Student: The target is a bacterial RNA-binding S4 domain-containing protein: MNDPLKIIAELKEEFVELYKILKFEGLVESGGMAKQIIADGQVIVNGEVETRKRKKIIAGDKIEYSGQSIDVKGKKVKP

The starting antibody Fv, numbered sequentially along each chain, is: VH: EVQLQQSGPELVKPGASVKVSCKASGYTFTFHAIYWVKQSHGKSLEWIGYINPANGRTSYNQKFKGKATLTVDKSSSTAFMHLNSLTSEDSAVYYCARPLPAYIGGMAYWGQGTSVTVSS VL: DIVLTQSPASLAVSLGQRATISCKASQSLLEFGNNRLNWYQQKPGQPPKLLIYAASNRASAIPARFSGSGSGTDFTLNIHPVQEEDAATYYCQQTFNAPLTFGGGTKLEIK

Folding the sequences together gives this model.
Amino acid sequence: MNDPLKIIAELKEEFVELYKILKFEGLVESGGMAKQIIADGQVIVNGEVETRKRKKIIAGDKIEYSGQSIDVKGKKVKP
Amino acid sequence: EVQLQQSGPELVKPGASVKVSCKASGYTFTFHAIYWVKQSHGKSLEWIGYINPANGRTSYNQKFKGKATLTVDKSSSTAFMHLNSLTSEDSAVYYCARPLPAYIGGMAYWGQGTSVTVSS
Amino acid sequence: DIVLTQSPASLAVSLGQRATISCKASQSLLEFGNNRLNWYQQKPGQPPKLLIYAASNRASAIPARFSGSGSGTDFTLNIHPVQEEDAATYYCQQTFNAPLTFGGGTKLEIK
């Protein structure tokens, strides 16, 4: 099913920082805006509020902001 | 205080178009989506679509593709819904709404509604 | 599209008693430990008012007599004790998948 509120993002690397993926997927206009909304507690990662702007986002994560979500796919990160 | 102030009632003829406005105040306009909802008399609520004011990205309920067009004007903190080719089936109250900051889809703030009456 | 079936369509409850409203979803609304189900109250001539989000969380300034429960496909709104100002129509809404959909509504009257 094509859900226009759910964005599928494919990672090329092990991870991407939270503020960057919000900008890359077009949910915000700038990295500065992304950092501010994260710090303000407006972003949910895997069902919980996330305030770390540079949170490492990996395959399987779900990010939610202001009525949209990003389902992250691609390489699985190994510590 | 978060407020969404909608434009006044519209009485229009079939085939006409209408543009409903939704002026936001009390928060940073580009930080939150604006949802649009239709309520026909005596019926439940229907989600029309959404717009991200930061970048103008829209998403529509397929029932309203081709009927509704959502836009924003950042400089006036105003969202707009344009309805074209009106018929009696479009007569309804239309709402704009803003979600909760931390949760998808909980529409915490609503405009007062704009009545659109299509009459021949 | 996810169908939300509310029951009953209407009910009349004596002042001070309990009103129980059901919402059943055509598929599970549970995702990452969150149920994507909201409840709204709407009085004539007014916009809907958010009561409950994520199945069980009261929205800001909502009195404790409103409570939500349930998970997956079966959800309940309880109002206890019912007060005169609670006469309204109540809607459930899912935000699990677009299109976002609402239940058909439950009209509560105070007898």

Tutor: All the structures and effects we discuss are computed predictions about the binding interface, not measurements.

Student: What does the first step, VH I104G/VL A98S, do?

Tutor: The modelled interface is essentially unchanged, so the parent sequence stays. In CDR-H3, VH I104 packs against the target's E64, G67 and Q68, while glycine only grazes E64. In CDR-L3, VL S98 loses alanine's backbone hydrogen bond to target D3, and VL L100 leaves target L5. These contacts seem dispensable.

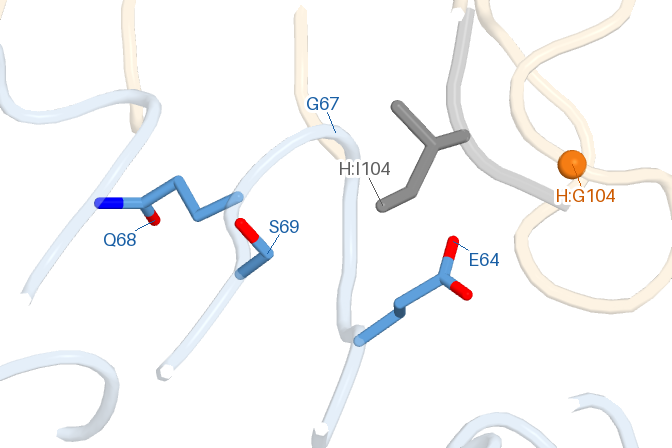
VH I104G near target E64, G67 and Q68, with the old side chain gray, the new one orange and target residues blue. Dashes in these pictures mark polar contacts in a single prediction; only those that persist from model to model count as bonds in the text.

Student: And VH F31Y, in CDR-H1?

Tutor: The modelled interface holds steady, and the edit is not kept. Both rings lie against the target's helical M33 and I37, and both residues make a backbone hydrogen bond to Y65. Tyrosine loses the contact with Q36, and its hydroxyl brings no apparent benefit.

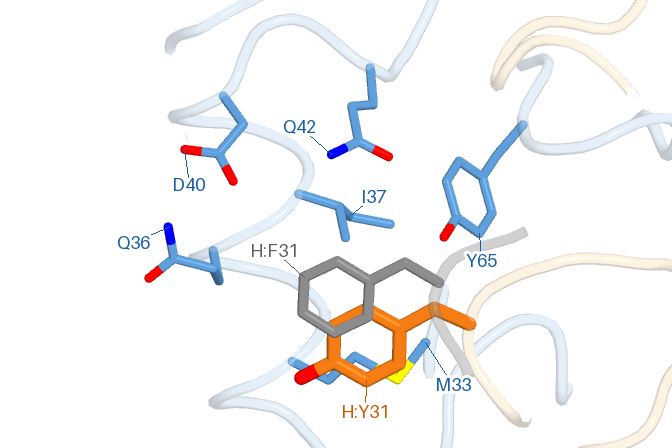
VH F31Y beside target M33, Q36, I37 and Y65.

Student: What about VH Y50F/A54V, both in CDR-H2?

Tutor: The modelled interface improves, making this the parent sequence. VH F50 gives up tyrosine's hydrogen bond to target Q68 but packs on P4 as well as L5 and Q68. VH V54 extends alanine's contact with target E29 to V28. VH T30 also gains a hydrogen bond to E29, while VH R57 loses one to E25. Broader nonpolar packing may explain the gain, though neither edit can be credited alone.

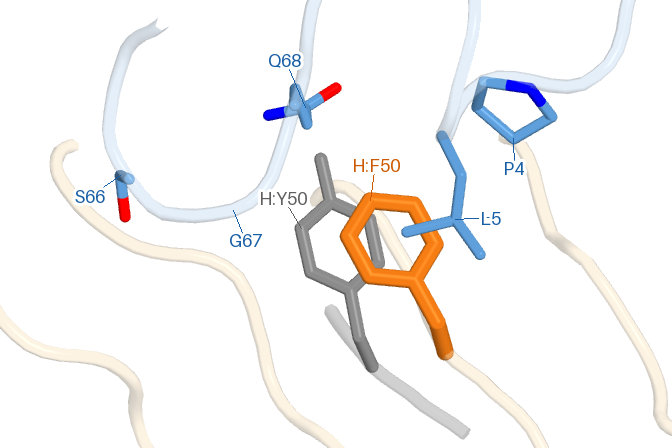
VH Y50F with target P4, L5 and Q68.

Student: Next is VH A33R/VL F32D.

Tutor: The modelled interface deteriorates sharply, and both are discarded. In the parent sequence, VH A33 brushes target S66, and VL F32 in CDR-L1 rests on N46 and K62. The variant has no reliably predicted binding arrangement, so there are no new contacts to read. Arginine may be too bulky, or either new charge may be costly to bury.

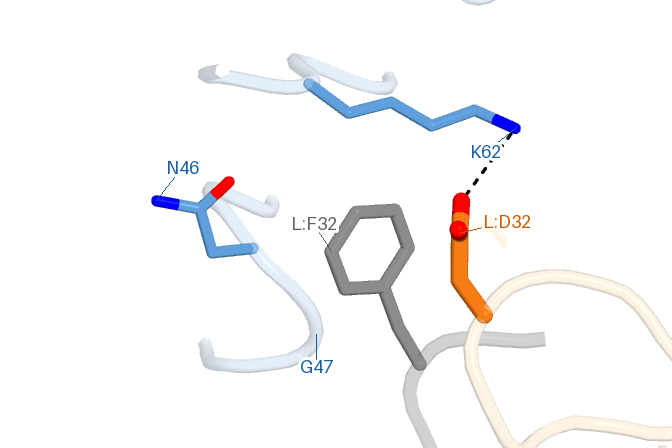
VL F32D, shown with target N46, G47 and K62.

Student: How does VH V54G fare?

Tutor: The modelled interface deteriorates, so valine stays. It covers the target's loop residues V28 and E29, whereas glycine hardly reaches E29. That suggests the side-chain packing matters, although glycine could also loosen CDR-H2.

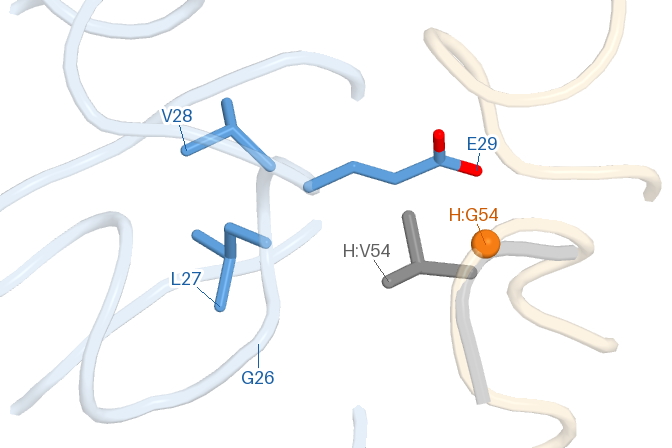
VH V54G next to target V28 and E29.

Student: What happens with VL R36Y?

Tutor: There is no real change in the modelled interface, and arginine remains. It forms a salt bridge with target E64 but sits close to the similarly charged K62. Tyrosine hydrogen-bonds to both and packs on E64. Losing an attraction and a repulsion together may roughly cancel out.

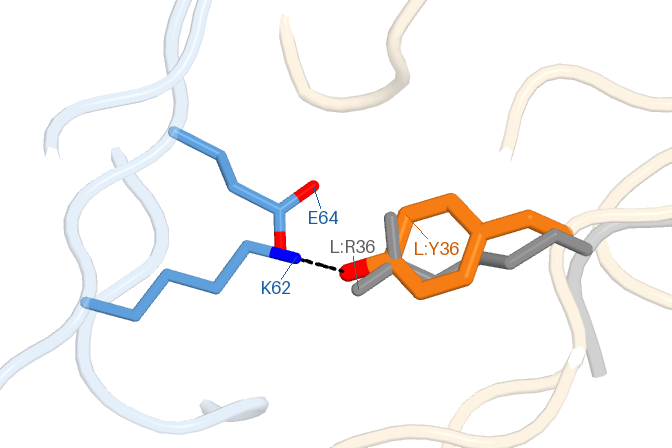
VL R36Y with target K62 and E64.

Student: And VL F32S?

Tutor: The modelled interface stays level, so the parent sequence stands. Phenylalanine packs against target N46 and K62, while serine only skims these and G47. The ring looks optional, so its removal alone is unlikely to explain the result of VH A33R/VL F32D.

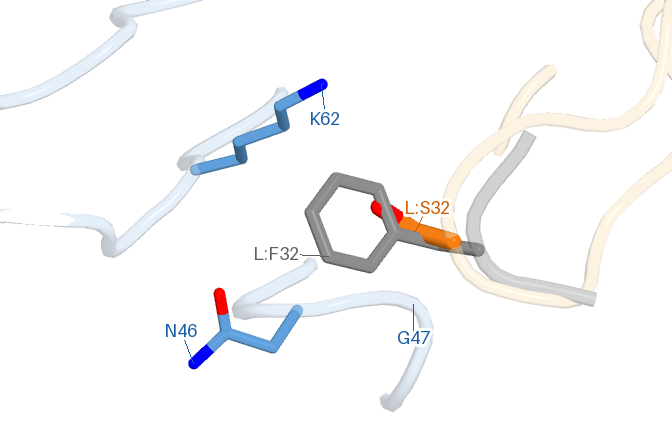
VL F32S near target N46, G47 and K62.

Student: What does VH I104V do?

Tutor: It leaves the modelled interface much as it is, and is not adopted. Isoleucine makes only glancing contact with target E64 in this parent sequence's model. Valine, one carbon smaller, packs against it, to no evident advantage.

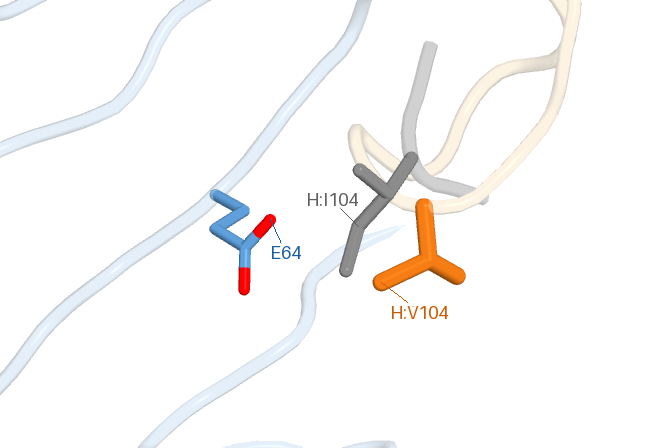
VH I104V beside target E64.

Student: What about VH F31N?

Tutor: With this edit the modelled interface improves, giving a new parent sequence. Asparagine loses the ring's contact with target I37 but keeps the M33 packing and the backbone hydrogen bond to Y65. Next door, VH H32 now packs on target Y65 and S66, and VH P99 meets G67. The smaller side chain plausibly lets its neighbour settle closer.

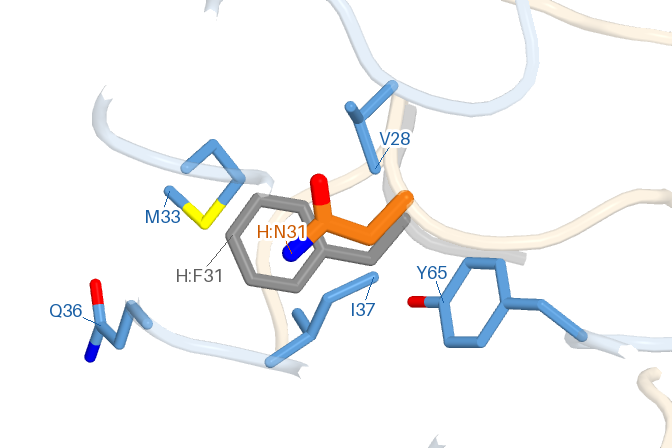
VH F31N with target M33, I37 and Y65.

Student: The next step is VH I104S.

Tutor: The modelled interface is about the same, and isoleucine stays. Here it lies against target E64 and G67, while serine holds no consistent contact. Again, this side chain appears to contribute little.

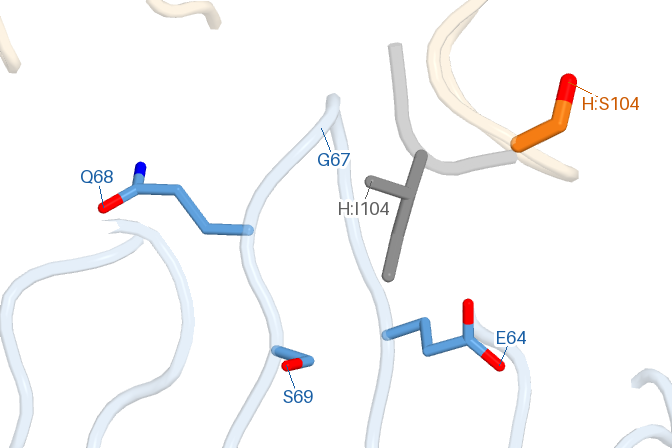
VH I104S near target E64 and G67.

Student: How about VH N31Y/N55V?

Tutor: The modelled interface deteriorates, and neither is carried forward. VH Y31 adds packing on target I37 and a backbone hydrogen bond to S66, while VH position 55 just grazes G26 with either residue. Despite some gains elsewhere, VH H32 loses its packing on target Y65 and S66, and the framework's VH K74 loses its salt bridge to E29. Those losses may dominate, but this step cannot separate the edits.

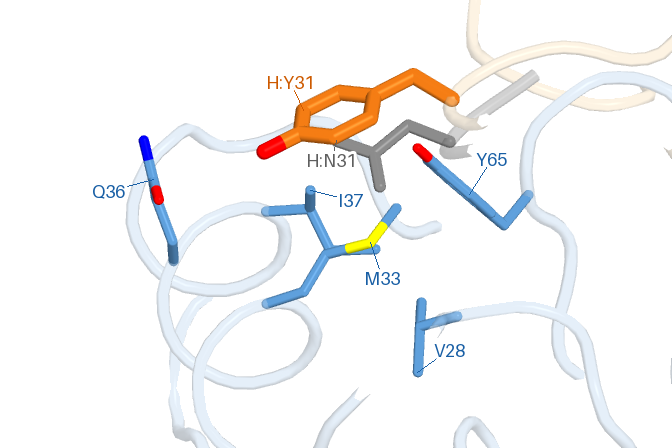
VH N31Y with target M33, I37 and Y65.

Student: And VH N31Y/VL A98L?

Tutor: Here too the modelled interface deteriorates, so the parent sequence is retained. VL L98 packs on target D3, L5 and K6, where alanine only brushes D3 and L5. VH Y31 keeps M33 and adds the backbone bond to S66. However, VH H32 leaves target Y65, VH V54 leaves G26, and the VH K74 salt bridge breaks. The shared tyrosine is a suspect, though not isolated here.

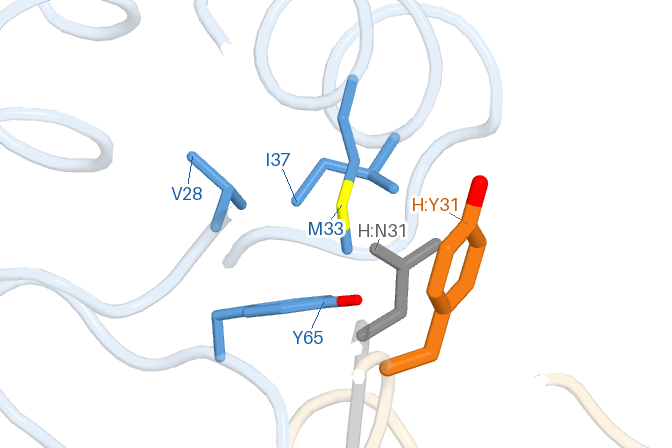
VH N31Y beside target M33 and Y65.

Student: What comes of VH I104N?

Tutor: No meaningful shift appears in the modelled interface, and the edit is dropped. Isoleucine's packing on target E64 and G67 fades to a light touch, while VH R57 regains its hydrogen bond to the E25 backbone. The position seems to tolerate polar and nonpolar residues alike.

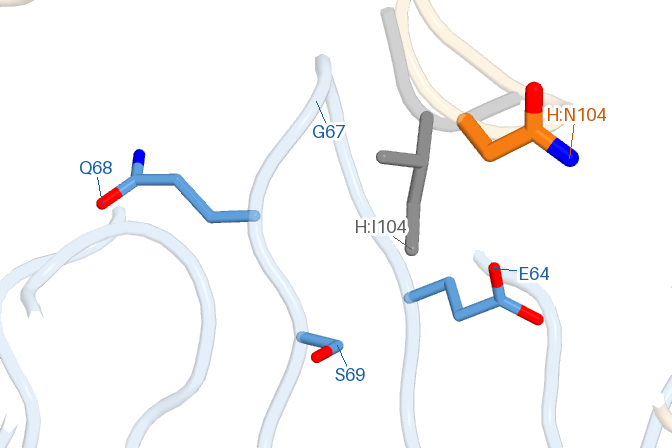
VH I104N near target E64 and G67.

Student: What about VH P99I, in CDR-H3?

Tutor: The modelled interface deteriorates, so proline stays. Both residues pack on target S66 and G67, but the surroundings suffer. VH H32 loses its packing on S66, VH P101 its backbone hydrogen bond with S66, and VH A102 its contact with I44. Proline restricts the backbone and may hold the loop in a suitable shape.

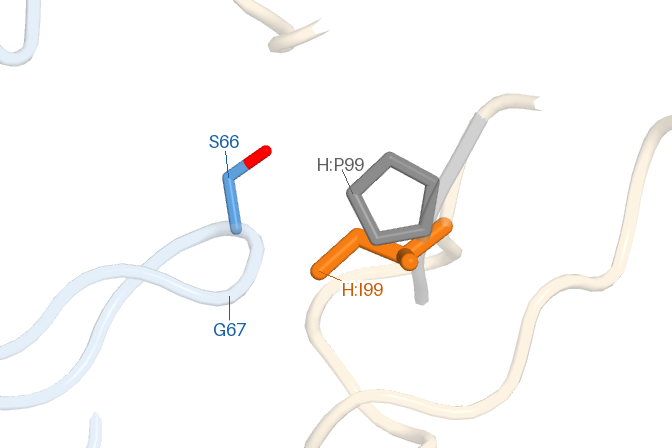
VH P99I with target S66 and G67.

Student: And VH A33V?

Tutor: The modelled interface improves, and this becomes the parent sequence. Alanine scarcely reaches target S66, whereas valine packs on the strand residue Q68. VH Y35 loses a hydrogen bond to the target's G67 backbone, but filling space with a compact nonpolar group seems to outweigh that.

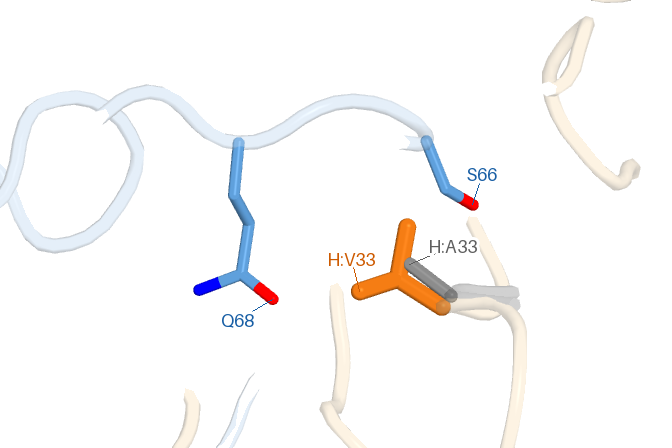
VH A33V with target S66 and Q68.

Student: What does VH N31Y do by itself?

Tutor: The modelled interface deteriorates, and asparagine is kept. Tyrosine preserves the contacts with target M33 and Y65 and adds I37, yet VH H32 again loses Y65, and VH V54 loses G26. With the edit isolated, the likely reading is that a ring here reaches the helix at its neighbours' expense.

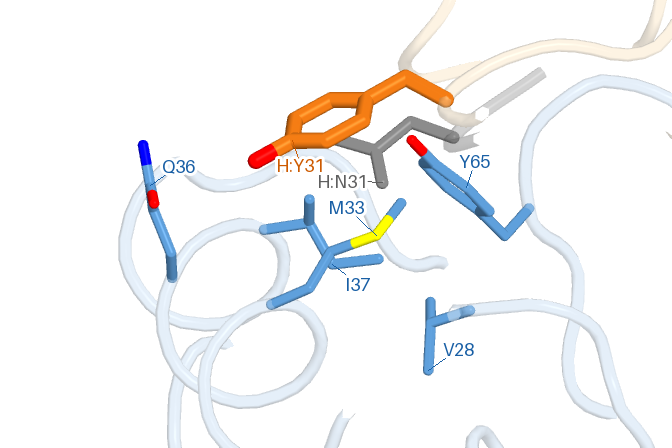
VH N31Y next to target M33, I37 and Y65.

Student: And VH P99I on this parent sequence?

Tutor: Once more the modelled interface deteriorates, so the edit is set aside. Isoleucine touches target S66 as proline does, but VH H32 loses its S66 packing. That loss accompanies the edit both times, suggesting that proline supports the neighbouring contacts.

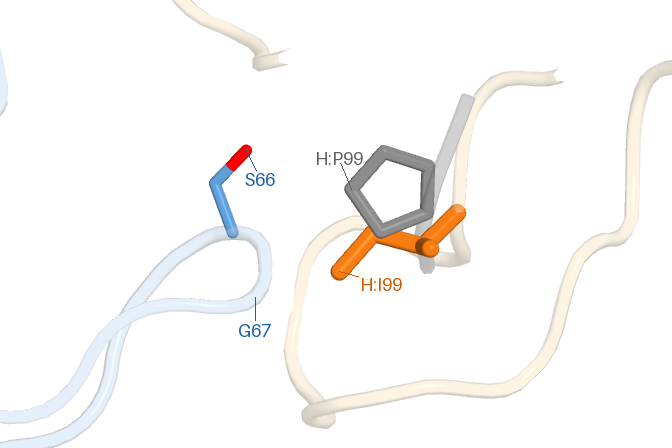
VH P99I beside target S66 and G67.

Student: Which design is best overall?

Tutor: The one carrying VH F31N/A33V/Y50F/A54V, with VL unchanged. Its modelled interface is much improved over the start and is predicted with confidence: VH: EVQLQQSGPELVKPGASVKVSCKASGYTFTNHVIYWVKQSHGKSLEWIGFINPVNGRTSYNQKFKGKATLTVDKSSSTAFMHLNSLTSEDSAVYYCARPLPAYIGGMAYWGQGTSVTVSS VL: DIVLTQSPASLAVSLGQRATISCKASQSLLEFGNNRLNWYQQKPGQPPKLLIYAASNRASAIPARFSGSGSGTDFTLNIHPVQEEDAATYYCQQTFNAPLTFGGGTKLEIK

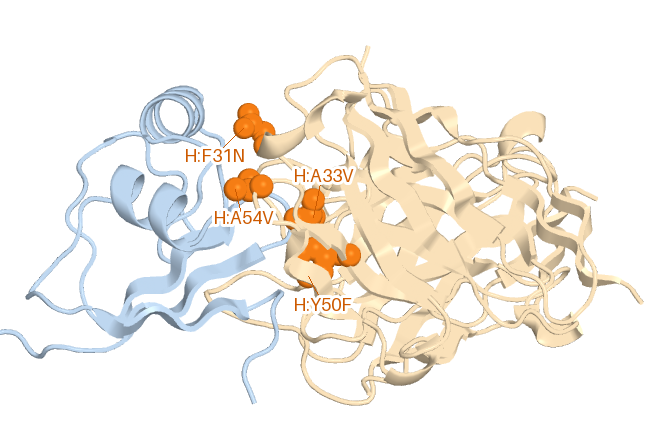
The final complex, with the target pale blue, the binder pale orange and side chains that differ from the start as orange spheres.

Student: So what does this target want from a binder?

Tutor: The predictions favor a close fit along the target's Y65 to Q68 stretch. A modest side chain, asparagine, at VH 31 goes with VH H32 packing on Y65 and S66. Proline at VH 99 appears to support the S66 contacts, and valine at VH 33 reaches Q68.

They also favor nonpolar cover on two target loops, with VH F50 over P4 and L5 and VH V54 over G26, V28 and E29. VH T30 and K74 supply polar partners for E29. VL E31 and R36 pair with the target's K6, K62 and E64, although tyrosine serves about as well at VL 36. VH 104 and VL 32 tolerate smaller residues.

The predictions argue against aromatic rings at VH 31, glycine at VH 54, isoleucine at VH 99, and the combination VH A33R/VL F32D. An added contact can be a poor trade when neighbouring residues lose theirs.